The target was a bacterial ferredoxin, one of a family of small iron-sulfur proteins that carry electrons.

Target sequence: MAYVITEPCRGCKFTDCVAVCPVESFREGEEMLYIDPETCIDCDACVSECPVEAIFPDHEVPKQWQHYVEINATMSQKTPVISEIRRSE

The starting design was an 89-residue minibinder: SLAEEFENMSIDELKEELDKMNEMVKESPDGEIHELRAEIGMALAKKYTKKAKNTDDPEERKMYKKKLRKLMRSIRPSLRIMVRRKRNQ

Computed backbone of the complex, before any changes:
């Protein structure tokens, strides 16, 4: 089981969730963040820190966003680790 | 660095330090105390994660994942304060 970043993250990329991940499972794409399912330890900490409520456990991803399960898995292999929260602007 | 110092501590030492911080936050909503509590809790979370990933025993893995979830839930107020302080620096 792993957590998945879904559609609401596109275009806004809040990084609050990154700061509470104990395993550095987050990856930074151009449009959104991704969670690497092989690194994720299923701790649930990031869910409450996402201001746009984009993060779900893979078995709770809404049907319209199920394709993000594979997107997170694939894109996390192609994008750099992000381990620090971005400052407010 | 405090994070580096905490990474060198044992699980038992981190639990003892966290217990001290748990008592201190009950007495004060001090942002610095909450941030320290969050840093100690994150270091302990990393230890639990390492234990869960390094074991071949499914029951031990389940135990450490449960400890991790409980820990992260318990320190959530401090994590939120830490996130907000990092965003604004």
């Amino acid at each position: 089981m792993a957590y998945v970043i879904t559609e609401p993250c596109r275009g806004c990329k809040f990084t609050d969730c990154v700061a509470v991940c104990p395993v550095e499972s987050f990856r930074e794409g151009e449009e959104m963040l991704y969670i690497d399912p092989e690194t994720c330890i299923d701790c649930d900490a990031c869910v409450s820190e996402c201001p746009v409520e984009a993060i779900f456990p893979d078995h709770e991803v809404p049907k319209q966003w199920q394709h993000y399960v594979e997107i997170n898995a694939t894109m996390s292999q192609k994008t750099p680790v992000i381990s620090e929260i971005r400052r407010s602007e | 660095s405090l994070a580096e110092e905490f990474e060198n501590m044992s699980i038992d030492e981190l639990k003892e330090e966290l217990d001290k911080m748990n008592e201190m936050v009950k007495e004060s909503p001090d942002g610095e105390i909450h941030e320290l509590r969050a840093e100690i809790g994150m270091a302990l979370a990393k230890k639990y994660t390492k234990k869960a990933k390094n074991t071949d025993d499914p029951e031990e893995r389940k135990m450490y994942k449960k400890k991790l979830r409980k820990l992260m839930r318990s320190i959530r107020p401090s994590l939120r304060i830490m996130v907000r302080r990092k965003r604004n620096q």

The site on the target combined a nonpolar patch (Val20, Pro22, Val23, Ile41, Cys43 and Ala45), acidic residues (Asp16, Asp42 and Glu49) and the C-terminal tail from Ile85 onward. The binder met it mainly with its third and fourth helices. All structures and effects on binding described here were computed, and none was measured.

The first variant changed the binder's Glu59 to Lys and Arg87 to Leu. With the starting design as the baseline, this lowered predicted affinity. Both positions lay in the fourth helix. Glu59 had no stable contact, but Arg87 had formed a salt bridge with the target's Asp16 and lain against its tail. Leucine cannot make that bridge, a possible cause, although the variant could not be placed reliably on the target.

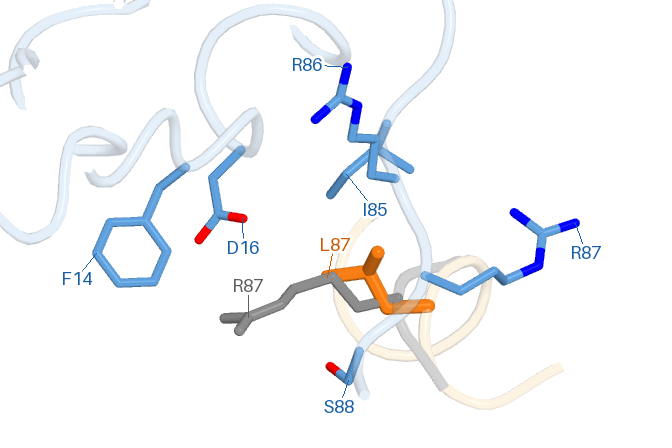
Binder Arg87 to Leu, overlaid on the earlier pose near target Asp16 and Ile85, with the old side chain gray, the new one orange and target residues blue. The close-ups each come from a single predicted structure, whose polar contacts are dashed; the description keeps to bonds found in a majority of the models.

The next variant combined Asn22 to Asp, Ala45 to Gly and Val83 to Met. Its predicted interface was worse than the starting design's. Asn22, in the second helix, had no lasting contact; Ala45, in the third, grazed the target's Pro22; and Val83, in the fourth, rested on its Asp16. Glycine may have loosened the helix, or methionine crowded the interface, but no dependable pose emerged to settle the question.

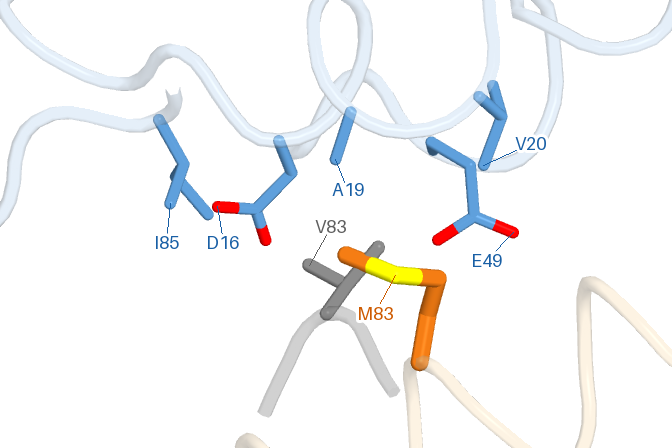
Binder Val83 to Met, with target Asp16, Ala19, Val20, Glu49 and Ile85.

Arg87 to Leu was then tried alone, and the variant was predicted to bind less tightly than the starting design. Its position on the target was uncertain. In this background, the binder apparently relied on arginine's pairing with the target's Asp16 or its grip on the tail.

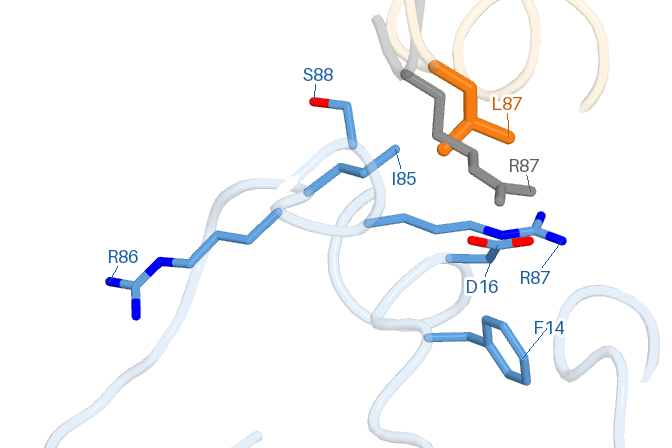
Binder Arg87 to Leu, with target Phe14, Asp16, Ile85 and Ser88.

With Lys50 to Glu, Arg69 to Tyr and Arg80 to His, the binder's predicted hold was about unchanged. Position 50, in the third helix, stayed clear of the target. In the fourth, Arg69 had hydrogen-bonded to the target's Tyr3 and Asp42 backbone and pressed on Cys43, whereas tyrosine only brushed Cys43. His80 replaced a salt bridge to the target's Glu49 and a bond to its Ser48 backbone with hydrogen bonding and packing at Glu49. The binder's Met72 gained contact with the nonpolar patch while its Lys53 and Lys65 left Ile41, so gains and losses may have cancelled. The starting design was retained.

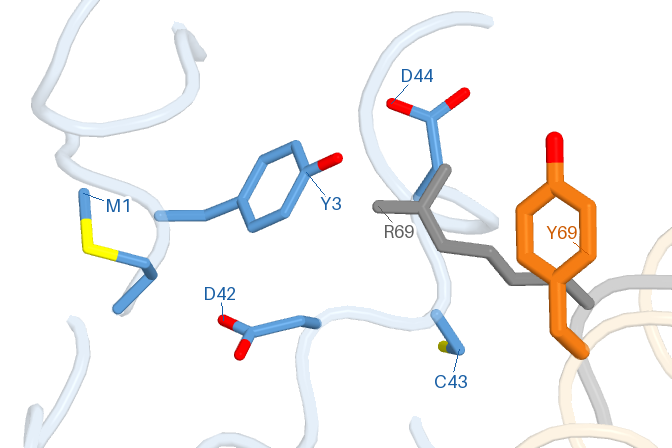
Binder Arg69 to Tyr, with target Tyr3, Asp42, Cys43 and Asp44.

As for Arg69 to Tyr combined with Arg80 to Glu and Arg87 to Ser, the binder was predicted to bind far worse, with no reliable pose. The edits removed the salt bridges to the target's Glu49 and Asp16. Glu80 also put a negative charge where it would face Glu49, so repulsion may have added to the loss.

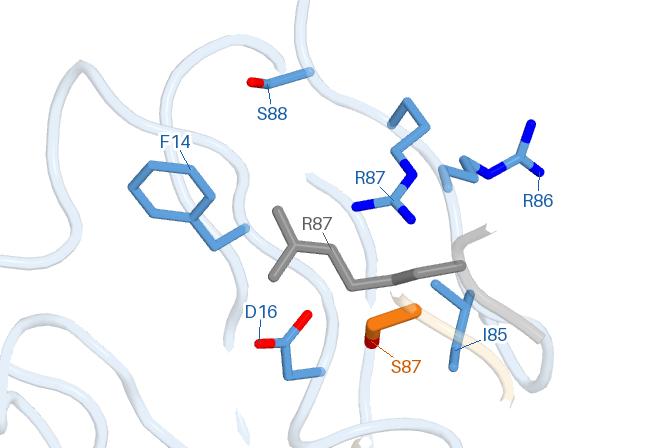
Binder Arg87 to Ser, with target Phe14, Asp16, Ile85 and Ser88.

The variant with Lys53 to Val, Arg69 to Met and Arg87 to Lys had weakened predicted binding. Lys53, in the third helix, had hydrogen-bonded to the target's Thr39 backbone and lain on Ile41. Neither valine nor methionine could supply the side-chain hydrogen bonds of the residue it replaced, although Lys87 kept a positive charge. No clear pose was obtained, and no single edit could be blamed.

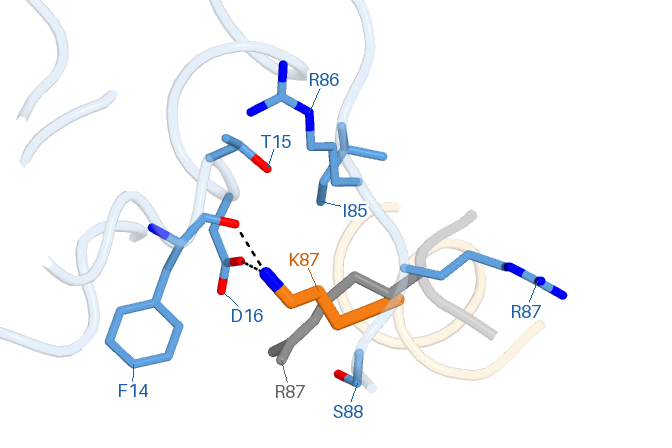
Binder Arg87 to Lys, with target Phe14, Thr15, Asp16 and Ile85.

Against the same baseline, Ala45 to Phe sharply lowered predicted affinity. The alanine had sat just within reach of the target's Pro22. The variant found no settled placement, which suggested that there was too little room for an aromatic ring, however nonpolar its surroundings.

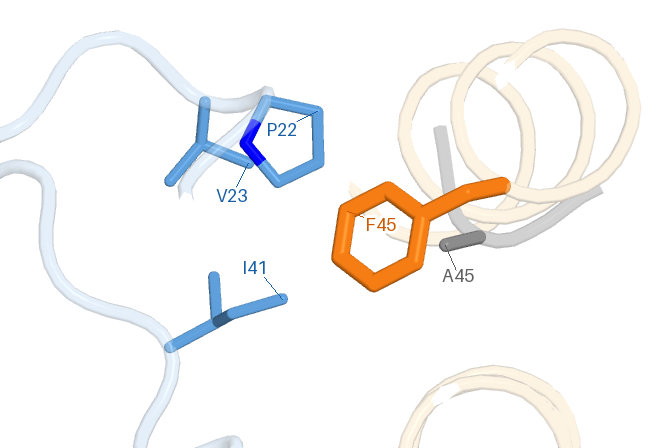
Binder Ala45 to Phe, with target Pro22, Val23 and Ile41.

For Arg69 to Gln, the modelled interface was worse than that of the starting design, and the pose was uncertain. Glutamine can donate hydrogen bonds, but it is shorter than arginine and may not have spanned the target's Tyr3, Asp42 and Cys43.

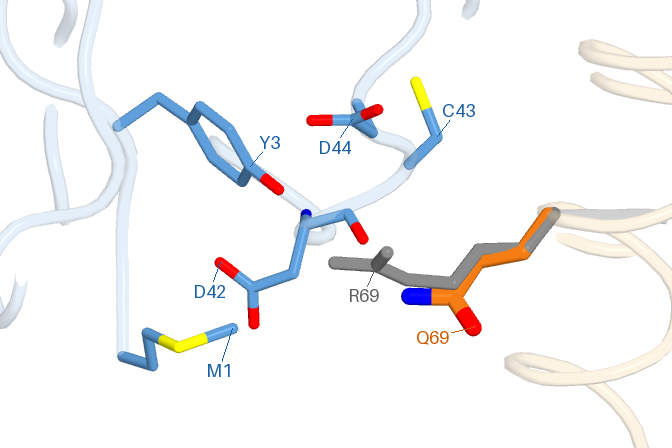
Binder Arg69 to Gln, overlaid on the earlier pose near target Tyr3, Asp42 and Cys43.

The variant carrying Ala45 to Trp, Arg69 to Phe and Gln89 to Glu was predicted to bind far less tightly, and could not be positioned with confidence. Phe69 lacked arginine's hydrogen-bonding groups, while the terminal Gln89 had bonded to the target's Arg87 through its backbone. Trp45 was a likely culprit, since a smaller ring there had been costly by itself.

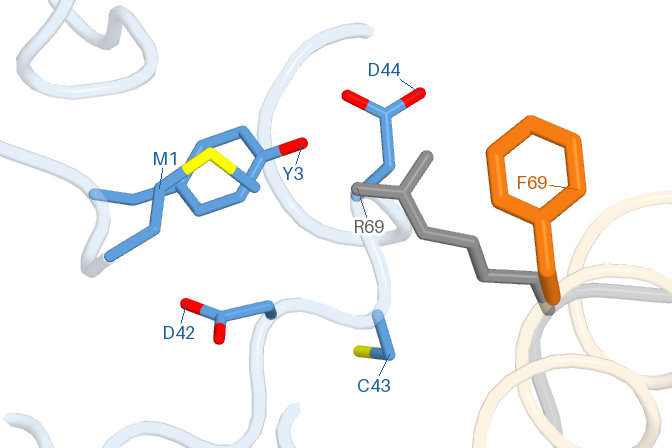
Binder Arg69 to Phe, overlaid on the earlier pose near target Tyr3, Asp42 and Cys43.

In the Arg69 to Leu variant, the binder's predicted hold was weaker. Leucine offered nonpolar surface for the target's Cys43 but nothing for hydrogen bonding to Tyr3 or Asp42. No trustworthy pose resulted, and a compact hydrophobic group seemed insufficient here.

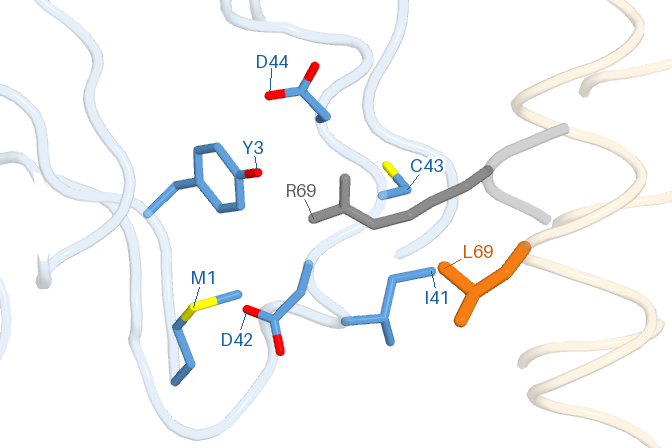
Binder Arg69 to Leu, with target Tyr3, Ile41, Asp42 and Cys43.

With Thr49 to Ala, the binder ended up with better predicted binding. This third-helix threonine had packed against the target's Val23 and Ile41. Alanine touched them and Pro22 only lightly, and the binder's Lys53 gained a hydrogen bond to the target's Glu38 backbone. The smaller, helix-favoring residue may have let the helix settle more comfortably on the patch. This variant became the best design so far.

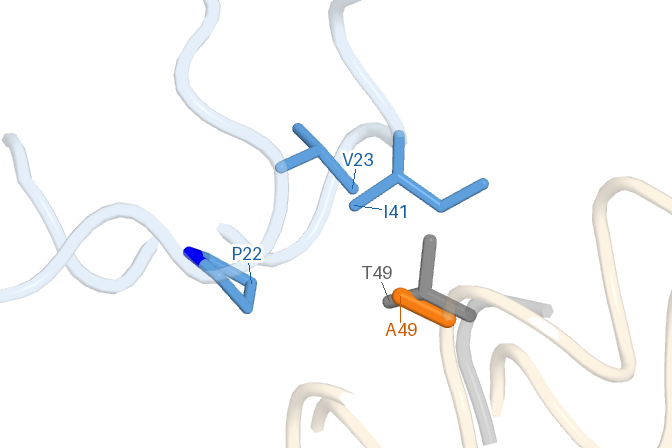
Binder Thr49 to Ala, with target Pro22, Val23 and Ile41.

Adding Lys53 to Gln and Arg69 to Tyr improved predicted binding again, and both edits were carried forward. Gln53 gave up lysine's hydrogen bonds to the target's Glu38 and Thr39 backbone, only skimming Val23, Thr39 and Ile41. Tyr69 exchanged arginine's hydrogen bonds for packing on the target's Cys43 and Asp44. Its broad ring may have suited this loop in the new background, but the two edits were not separated.

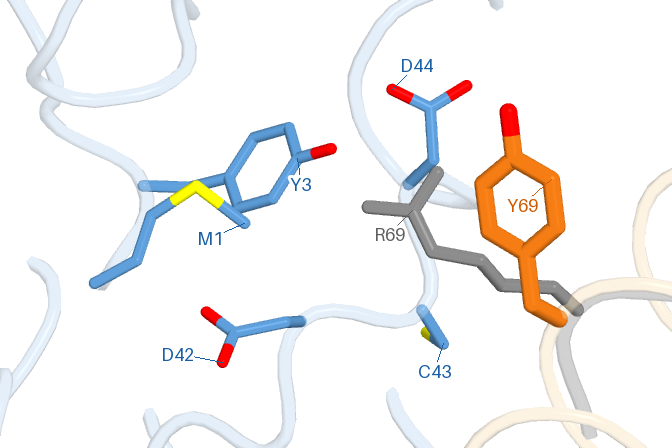
Binder Arg69 to Tyr, with target Tyr3, Asp42, Cys43 and Asp44.

With that design as the baseline, Lys50 to Glu, Arg80 to His and Arg87 to Leu raised predicted affinity, and all three were kept. Position 50 again made no persistent contact. His80 traded a hydrogen bond to the target's Ser48 backbone for hydrogen bonding and packing at Glu49. Leu87 gave up the salt bridge but nestled against the target's Asp16, Ile85, Arg87 and Glu89, and its backbone bonded to that of Glu89 instead of Ser88. The same leucine had hurt the starting design, so its effect apparently depended on the accompanying residues.

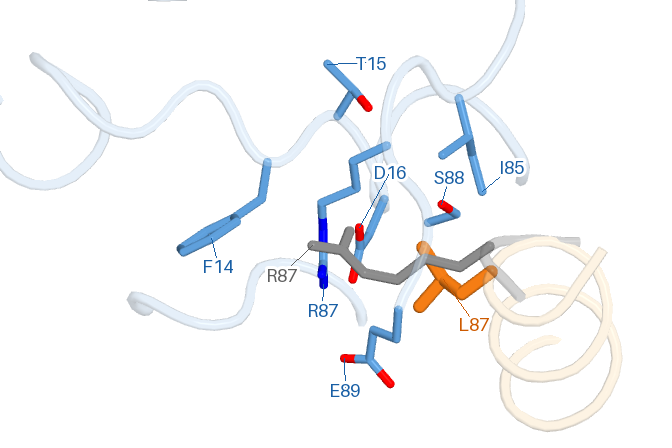
Binder Arg87 to Leu, with target Asp16, Ile85, Arg87 and Glu89.

For Ala52 to Ile, Arg84 to Trp and Leu87 to Gln, the predicted interface was worse than that of the best design so far. Ile52, in the third helix, packed more fully on the target's Ile41, and Gln87 hydrogen-bonded to its Asp16 and tail backbone. However, Trp84, in the fourth helix, lost arginine's salt bridge to the target's Glu89 and made no stable contact instead. The binder's Lys65 also stopped packing on Ile41, as did its Tyr69 and Met72 on Cys43. These losses probably outweighed the gains.

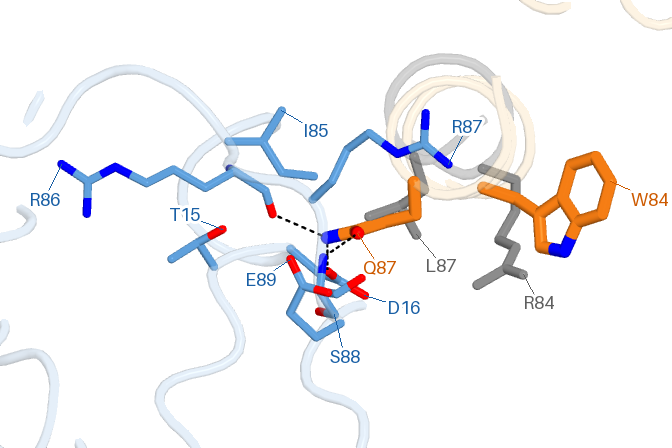
Binder Leu87 to Gln and Arg84 to Trp, with target Asp16, Ile85, Arg87 and Glu89.

The variant with Met82 to Tyr, Leu87 to Arg and Gln89 to His was predicted to bind far less tightly than the best design so far. In the fourth helix, Met82 had grazed the target's Ala19 and Val20, and tyrosine grazed only Ala19. His89, like glutamine, hardly met the tail. The binder's Arg87 regained the salt bridge to Asp16 but lacked leucine's contacts with the target's Ile85, Arg87 and Glu89. Met72 and His80 also lost packing, and the restored bridge evidently did not compensate.

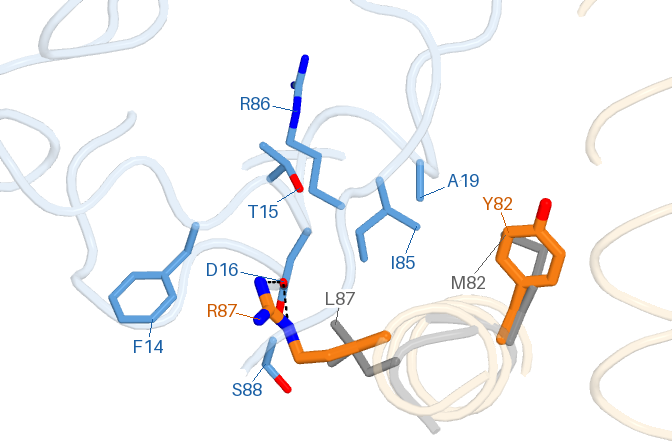
Binder Leu87 to Arg and Met82 to Tyr, with target Phe14, Asp16, Ala19 and Ile85.

With Met42 to Ile, Gln53 to Phe and Met82 to Ile, the binder's predicted hold was much weaker. Met42, in the third helix, had rested on the target's Val20, while isoleucine merely brushed Ala19, and Ile82 had no lasting contact. Phe53 packed on the target's Thr39 and Ile41, and the binder's Ala45 gained packing on Pro22 as its Leu68 lost it. The reach of methionine may have mattered, though no edit was isolated.

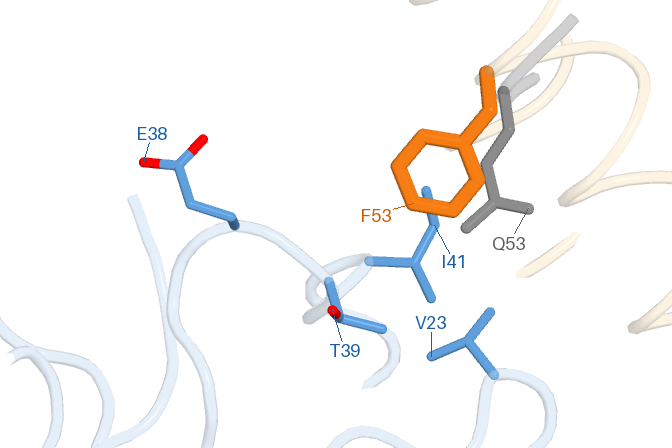
Binder Gln53 to Phe, with target Val23, Glu38, Thr39 and Ile41.

As for Ala49 to Leu, the binder was predicted to bind far worse. Leucine packed on the target's Val23, which alanine had only skimmed. The binder's Met42 and Met72 gained contact with Pro22, but its Lys46 left that residue, and its Lys65 lost both its packing on Ile41 and its salt bridge to Asp42. The extra bulk probably shifted the helices, consistent with alanine having also outperformed threonine.

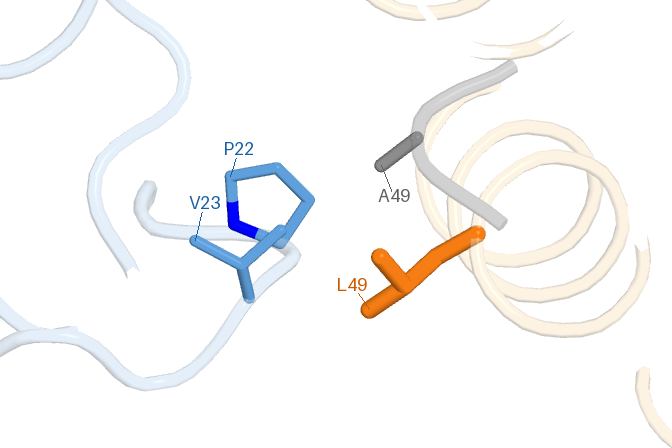
Binder Ala49 to Leu, with target Pro22 and Val23.

The best design overall therefore carried Thr49 to Ala, Lys50 to Glu, Lys53 to Gln, Arg69 to Tyr, Arg80 to His and Arg87 to Leu. It was predicted to bind far better than the starting design, with a confidently modelled interface.

Final sequence: SLAEEFENMSIDELKEELDKMNEMVKESPDGEIHELRAEIGMALAKKYAEKAQNTDDPEERKMYKKKLYKLMRSIRPSLHIMVRRKLNQ

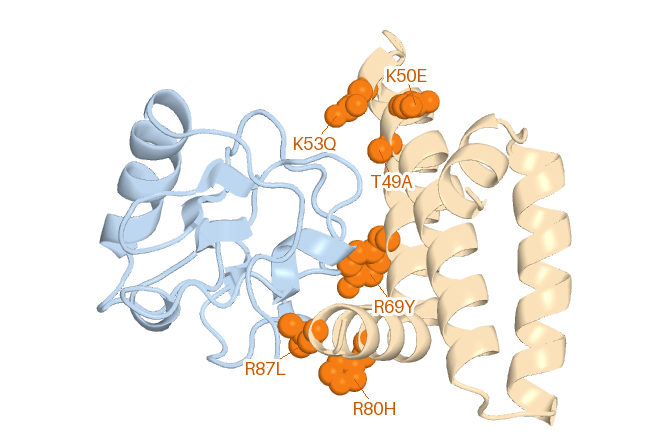
The whole final complex, with the target pale blue, the binder pale orange and side chains that differ from the start as orange spheres.

For this target, the predictions favored a close-fitting nonpolar center bordered by charged and polar partners. The binder's Met42 and Leu79 covered the target's Val20, while Lys46, Leu68 and Met72 covered the patch formed by Pro22, Ile41, Cys43 and Ala45. Basic binder residues met the target's acids: Lys65 paired with Asp42, Arg73 and Arg76 with Asp44, and Arg84 with Glu89. Many of these positions were never varied, so their importance was inferred from the modelled contacts.

The clearest preference was for small side chains at binder positions 45 and 49, where alanine did best. In combination with other edits, the predictions also favored tyrosine at 69 against the target's Cys43 and Asp44, histidine at 80 against its Glu49, and leucine at 87 against its Asp16 and tail. They argued against bulk at 45 or 49, glutamine or leucine alone at 69, and, less certainly, an acid at 80 or shortening Met42. An added contact was of little use when the rest of the interface shifted to accommodate it.